# Side-chain swaps in a minibinder against a RidA family protein

An arginine stands out on a helix of the target, a RidA family protein from Gammaproteobacteria, in a site where most charged residues are acidic.

Target sequence: MYRRKNEKIINTKAAPAAIGPYSQGVSFGNLVMTSGQLPLDPTTMAFPEGGVREQTRQSLLNLKAVLEQSGASLDTVLKTTCFLAKMEDFSVFNEVYSEFFGDSGAPARSCIQAGKLPKEALVEIEAIAYIK

Starting minibinder, 84 residues: GKLSPSERKKVKKEARQARKAWRLSKRNAKKTKKKVKKALKKIKGGSQRDRRERRILRIFLMTAIKFHAGAKKAYHRLMARLAS

The two are predicted to dock like this:
Amino acid sequence: MYRRKNEKIINTKAAPAAIGPYSQGVSFGNLVMTSGQLPLDPTTMAFPEGGVREQTRQSLLNLKAVLEQSGASLDTVLKTTCFLAKMEDFSVFNEVYSEFFGDSGAPARSCIQAGKLPKEALVEIEAIAYIK
Amino acid sequence: GKLSPSERKKVKKEARQARKAWRLSKRNAKKTKKKVKKALKKIKGGSQRDRRERRILRIFLMTAIKFHAGAKKAYHRLMARLAS
Repeated sequence: MYRRKNEKIINTKAAPAAIGPYSQGVSFGNLVMTSGQLPLDPTTMAFPEGGVREQTRQSLLNLKAVLEQSGASLDTVLKTTCFLAKMEDFSVFNEVYSEFFGDSGAPARSCIQAGKLPKEALVEIEAIAYIK
Repeated sequence: GKLSPSERKKVKKEARQARKAWRLSKRNAKKTKKKVKKALKKIKGGSQRDRRERRILRIFLMTAIKFHAGAKKAYHRLMARLAS
């Protein structure tokens, strides 16, 4: 793990621990990038029961925790990238997404169907944000 | 139906894991309730941002409560299989 001027590693117990060669997030100056957030409960490291609705909520809660640890927030997200296991889940995913980002001032977004997500997750979400 | 000896051993292992998850999820739900209660005291405005933050805090708590309920059900389902 190397440290450069203005570079910080983001780590919090309020999001799933990294289980491989990556950080939950990294900041450089006021710019923050998060890893893709799987819908794991950070305490048990298991998925919530249910489907894409429950998993999207957990993924976004994890994302929020990483952002806040960095000094960013949902309000300072510039871009999200969202991966779905099945594009048929988009409308339910989007309902939950709106609960977190609302209808105005939402970040730029890409949403695509992945071939297979880690641990057979239904959703994974990452963000680029800034610290005020 | 009846569990073979190897199936019974496997289900017993799964039940021990489920009991641990249930216990951890219970503690997490209690901790989350305290955290959300504290945070809600700090967010009392009428702005759209404040309403959204309160909504997300309630989702955070409900997610923990539902996880605990689900873990409890999973454990009891496995124990019922062992009892038959």

All structures and outcomes here are computational predictions, and none has been confirmed by experiment. Each design makes one swap in the binder and is compared with the template, meaning the best design so far.

1. Problem: Is the I56Y design, altered in helix 2, predicted to bind more strongly than the template, or more weakly? Solution: More weakly. The binder's Ile56 nestles against the target's Lys64 and Phe100, whereas the tyrosine design cannot be placed reliably. The larger ring probably fits that space poorly.

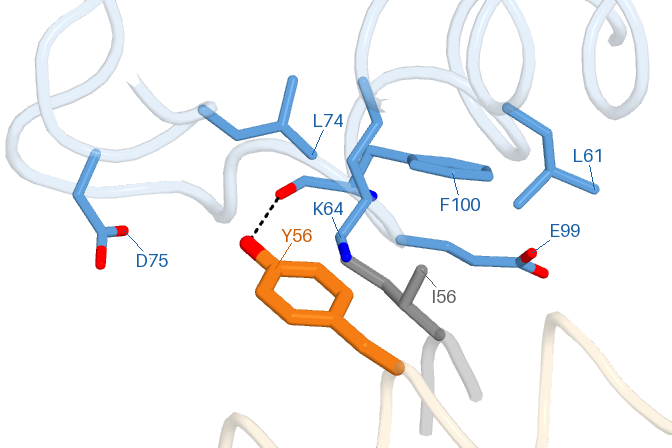
I56Y near the target's Lys64 and Phe100, with the old side chain gray, the new one orange and target residues blue. These views use one predicted model apiece and draw its polar contacts as dashes; the text counts only contacts that most of the models share.

2. Problem: Does R52Q, in helix 2, improve predicted binding, or is it a liability? Solution: It is a liability. The binder's Arg52 forms a salt bridge with Asp75 in a target loop. Neutral glutamine cannot supply that charge pairing, which may be why the binding arrangement becomes uncertain.

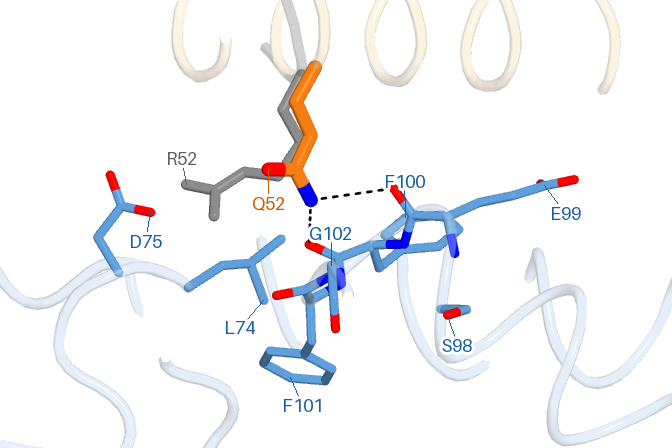
R52Q beside the target's Leu74 and Asp75.

3. Problem: Is R52N tolerated without loss of modelled affinity? Solution: No, modelled affinity falls. Asparagine is uncharged and shorter than glutamine, and no dependable complex emerges. Losing the bridge to the target's Asp75 is again the likely cause.

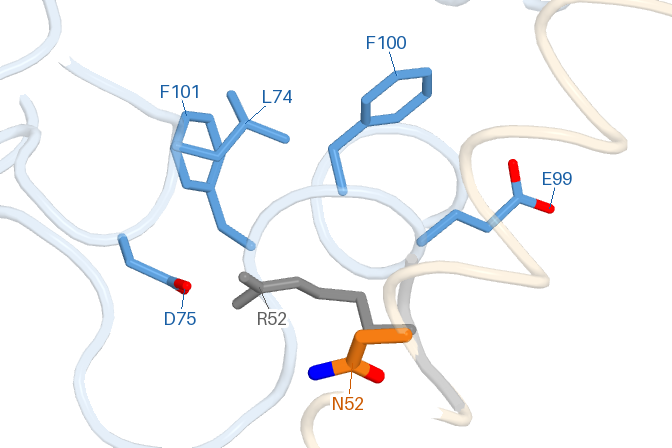
R52N laid onto the template's pose, near the target's Leu74 and Asp75.

4. Problem: Is A74K, in helix 2, predicted to bind better than the template, worse, or the same? Solution: Far better, and it becomes the template. The binder's Ala74 has no lasting target contact, while lysine just grazes the target's Glu49. Attraction to this acidic loop residue may help, though so light a contact hardly explains so large a gain.

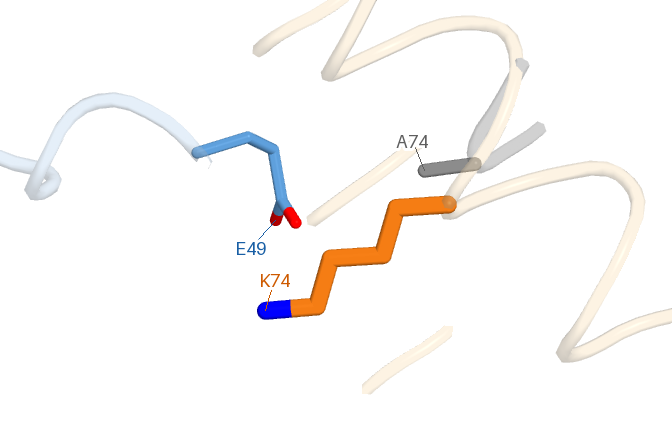
A74K with the target's Glu49.

5. Problem: Is A69K, in helix 2, computed to be affinity-enhancing, affinity-reducing or affinity-neutral? Solution: About neutral in the prediction, so the swap is not kept. Neither alanine nor lysine engages the target steadily here, which suggests that extra positive charge needs a nearby partner to help.

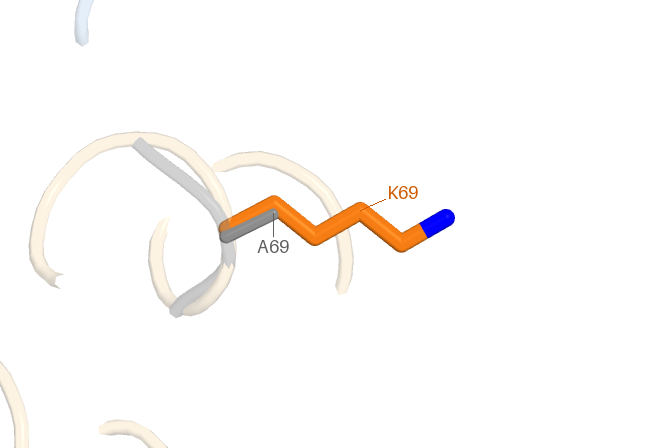
A69K, with no target residue close enough to be drawn.

6. Problem: Should G70Y, in helix 2, give a stronger predicted binder or a weaker one? Solution: A far weaker one. The binder's Gly70 brushes the target's Glu49, and with tyrosine the design has no trustworthy placement. The helix may pass too close to that loop to admit a ring.

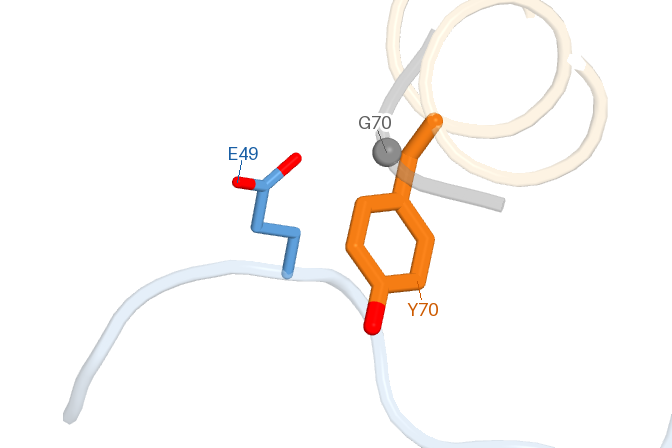
G70Y with the target's Glu49.

7. Problem: Is R52L expected to help binding or to hinder it? Solution: It hinders predicted binding severely. Leucine cannot form arginine's salt bridge to the target's Asp75, and the docking is again doubtful. Polar and hydrophobic replacements both lose, pointing to a need for arginine's charge and reach.

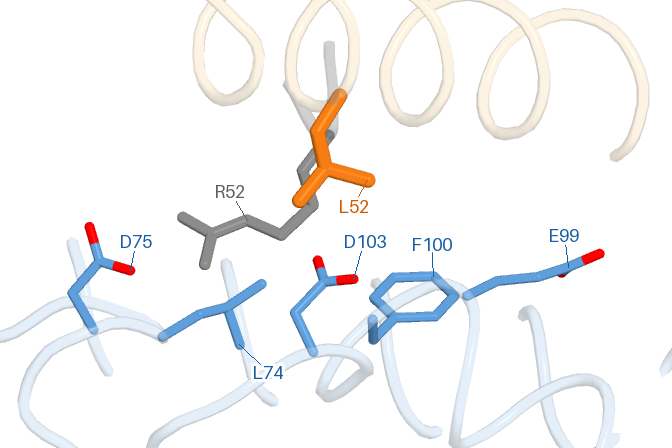
R52L laid onto the template's pose, near the target's Leu74 and Asp75.

8. Problem: Is F67I, in helix 2, tolerated without loss of predicted affinity? Solution: Yes, it is about unchanged, and the template stays. The binder's Phe67 lies across a target loop at Asp41, Thr44, Ala46, Phe47 and Pro48, while isoleucine meets only Asp41. The contacts do not explain why this costs so little, though staying hydrophobic may suffice.

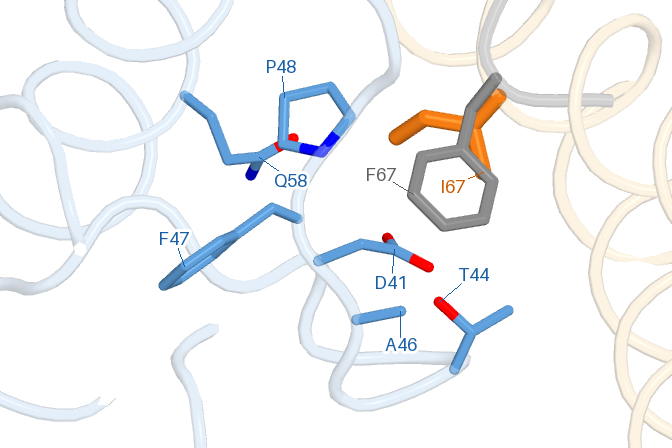
F67I with the target's Asp41, Thr44, Ala46, Phe47 and Pro48.

9. Problem: Is A21V, in helix 1, better, worse or the same for modelled binding? Solution: Better, and it joins A74K in the template. The binder's Ala21 rests on the target's Thr44, and valine keeps that contact while reaching Ala46. Its extra methyl groups plausibly fill a gap against the loop.

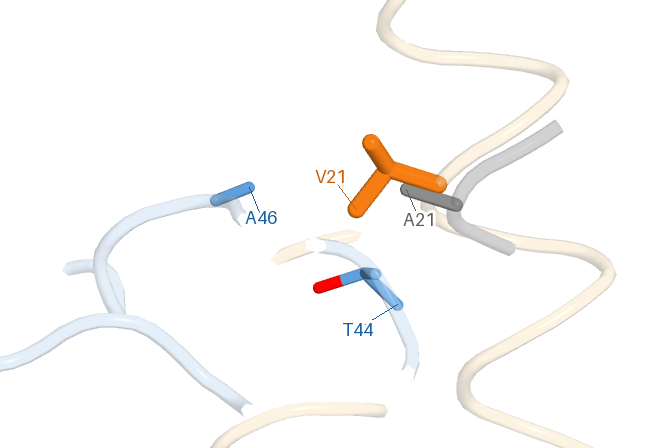
A21V with the target's Thr44 and Ala46.

10. Problem: Does V21E enhance predicted affinity, reduce it or leave it alone? Solution: It reduces it sharply. Valine's fit against the target's Thr44 and Ala46 gives way to an uncertain complex. A spot that accepts alanine and valine is probably too tight or too nonpolar for glutamate.

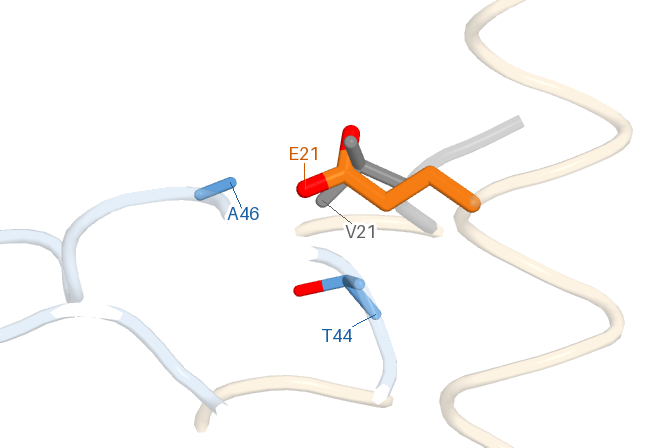
V21E with the target's Thr44 and Ala46.

11. Problem: Which better describes R55E, in helix 2: a stronger predicted binder than the template, or a weaker one? Solution: A much weaker one. The binder's Arg55 hydrogen-bonds to the backbone of the target's Glu99 and forms a salt bridge with its Asp103. Glutamate holds on to neither, and the binder's Gln48 also loses contact with Asp103. This acidic patch likely repels the reversed charge.

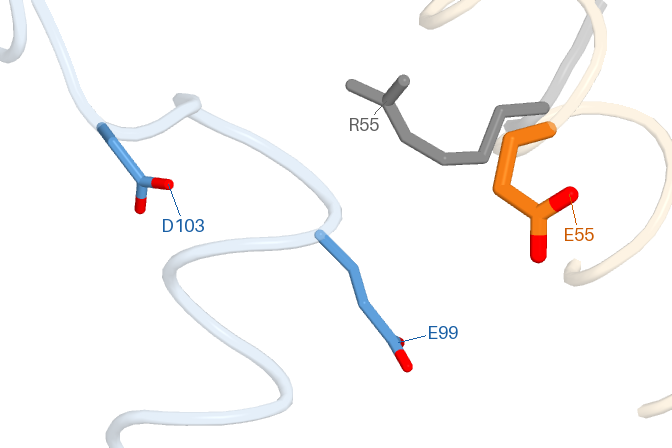
R55E with the target's Glu99 and Asp103.

12. Problem: Does N28D, in helix 1, improve computed binding, or is it a liability? Solution: It is a serious liability. The binder's Asn28 touches and hydrogen-bonds to the target's Thr43, but the aspartate design finds no convincing position. Aspartate has nearly the same shape, so the cause may be the lost hydrogen-bond donor or a new negative charge near the target's Asp41.

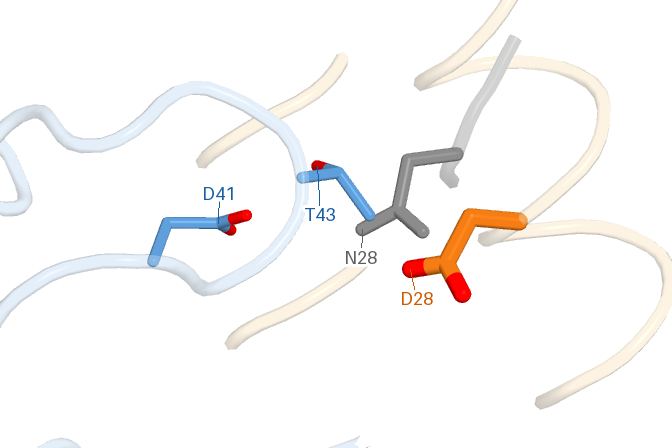
N28D with the target's Asp41 and Thr43.

13. Problem: Is K66D, in helix 2, tolerated without loss of predicted affinity? Solution: Yes, predicted affinity even improves, and the swap enters the template. The binder's Lys66 puts a positive charge close to the target's Arg57. Aspartate only skims that arginine, so relief of repulsion seems likelier than a strong new bond. Elsewhere, the binder's Arg55 gains packing and a salt bridge with the target's Glu99, which may contribute.

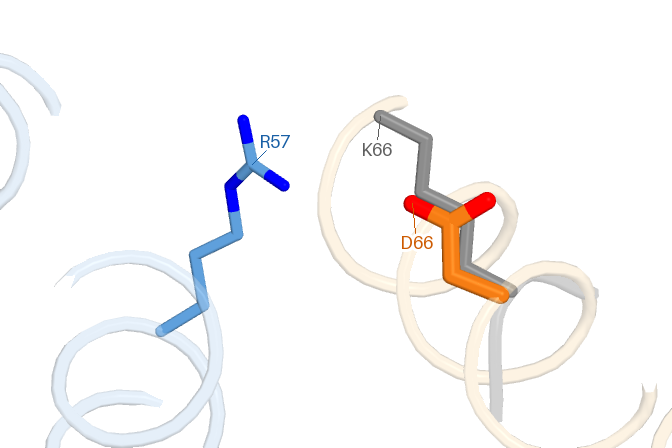
K66D with the target's Arg57.

14. Problem: Is R55H expected to bind better than the template, worse, or the same? Solution: Worse. Histidine still leans on the target's Glu99 but lacks arginine's hydrogen bond to that backbone and its salt bridges to Glu99 and Asp103. The binder's Gln48 also leaves Asp103, and its Arg49 ends up near the target's like-charged Lys132. As with R55E, the patch appears to need a long, positive side chain.

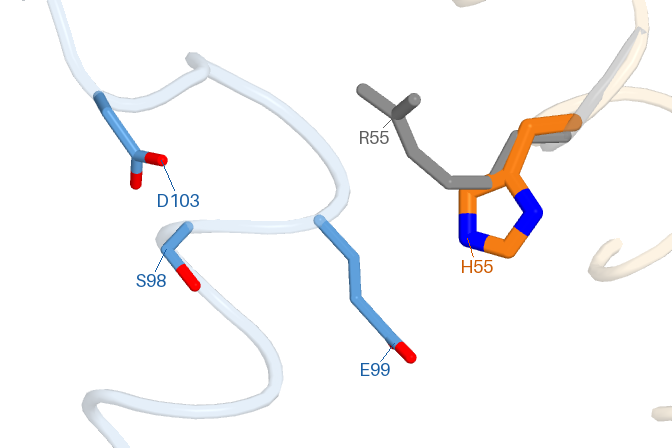
R55H with the target's Ser98, Glu99 and Asp103.

15. Problem: How is R49K, in helix 2, categorised in the prediction: affinity-enhancing, affinity-reducing or affinity-neutral? Solution: Roughly neutral, so the template keeps arginine. The binder's Arg49 makes a salt bridge to the target's Asp75, which lysine scarcely reaches. That bridge may be dispensable while the charge remains and the binder's Arg52 is in place.

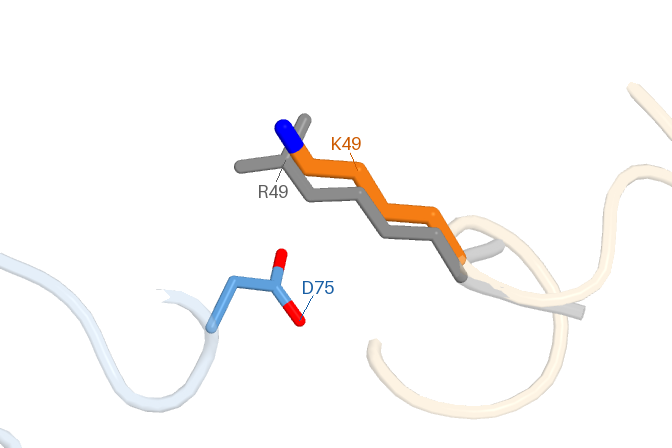
R49K with the target's Asp75.

16. Problem: Is F67R modelled as a stronger binder or a weaker one? Solution: A far weaker one. Arginine gains a salt bridge to the target's Asp41 and a hydrogen bond to its Gln58, and still meets Pro48, but gives up phenylalanine's contacts with Thr44, Ala46 and Phe47. The binder's Val21 and Lys74 also part from the target's Ala46 and Glu49 respectively, and its Arg55 loses the salt bridge to Glu99. Since isoleucine is tolerated with little packing, the likely trouble is a long, charged group unsettling the wider interface.

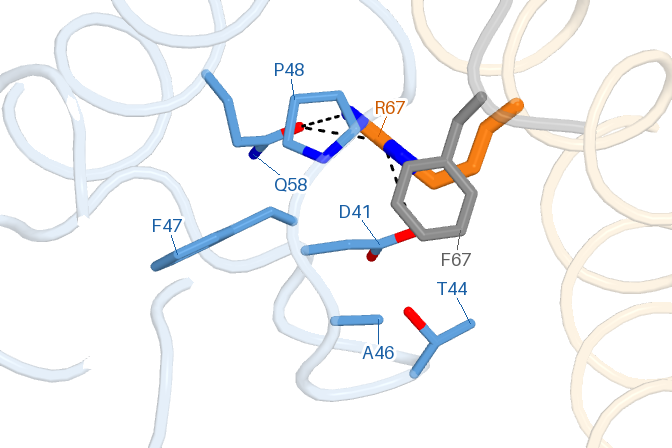
F67R with the target's Asp41, Pro48 and Gln58.

17. Problem: Does A71Q, in helix 2, improve predicted binding, or is it a liability? Solution: Neither, and the swap is not kept. The binder's Ala71 lightly meets the target's Glu49, while glutamine hydrogen-bonds to the backbone of the target's Phe47. The new bond may only repay the cost of taking these polar groups out of water.

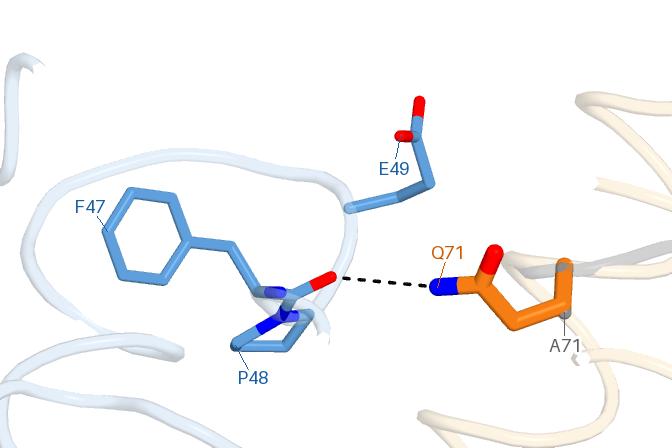
A71Q with the target's Phe47, Pro48 and Glu49.

The best design overall is design 13, which carries A21V, K66D and A74K. It is predicted to bind far better than the start, with a confidently modelled interface.

Final sequence: GKLSPSERKKVKKEARQARKVWRLSKRNAKKTKKKVKKALKKIKGGSQRDRRERRILRIFLMTAIDFHAGAKKKYHRLMARLAS

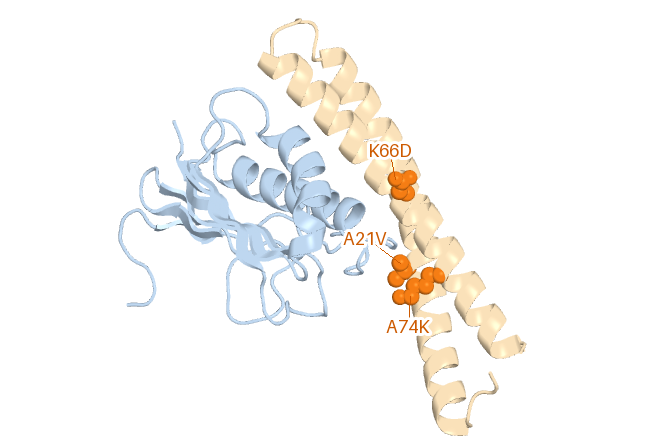
The final complex, with the target pale blue, the binder pale orange and side chains that differ from the start as orange spheres.

The predictions favor a hydrophobic face on helix 2, flanked by charges that complement the target's. The binder's Ile56, Ile59, Phe60 and Thr63 cover the target's helices around Leu61 and Phe100, though only position 56 is probed by a swap. Arginine is preferred at binder positions 52 and 55, facing the target's Asp75, Glu99 and Asp103, while position 49 also accepts lysine. Lysine suits binder position 74, near the target's Glu49, and aspartate beats lysine at 66, near the target's Arg57.

Along the target loop from Asp41 to Pro48, the predictions favor valine at binder position 21, asparagine at 28, and phenylalanine or isoleucine at 67. They argue against tyrosine at 56 or 70, acidic side chains at 21, 28 or 55, and loss of the positive charge at 52 or 55. They also disfavor arginine at 67, despite the new polar bonds it makes.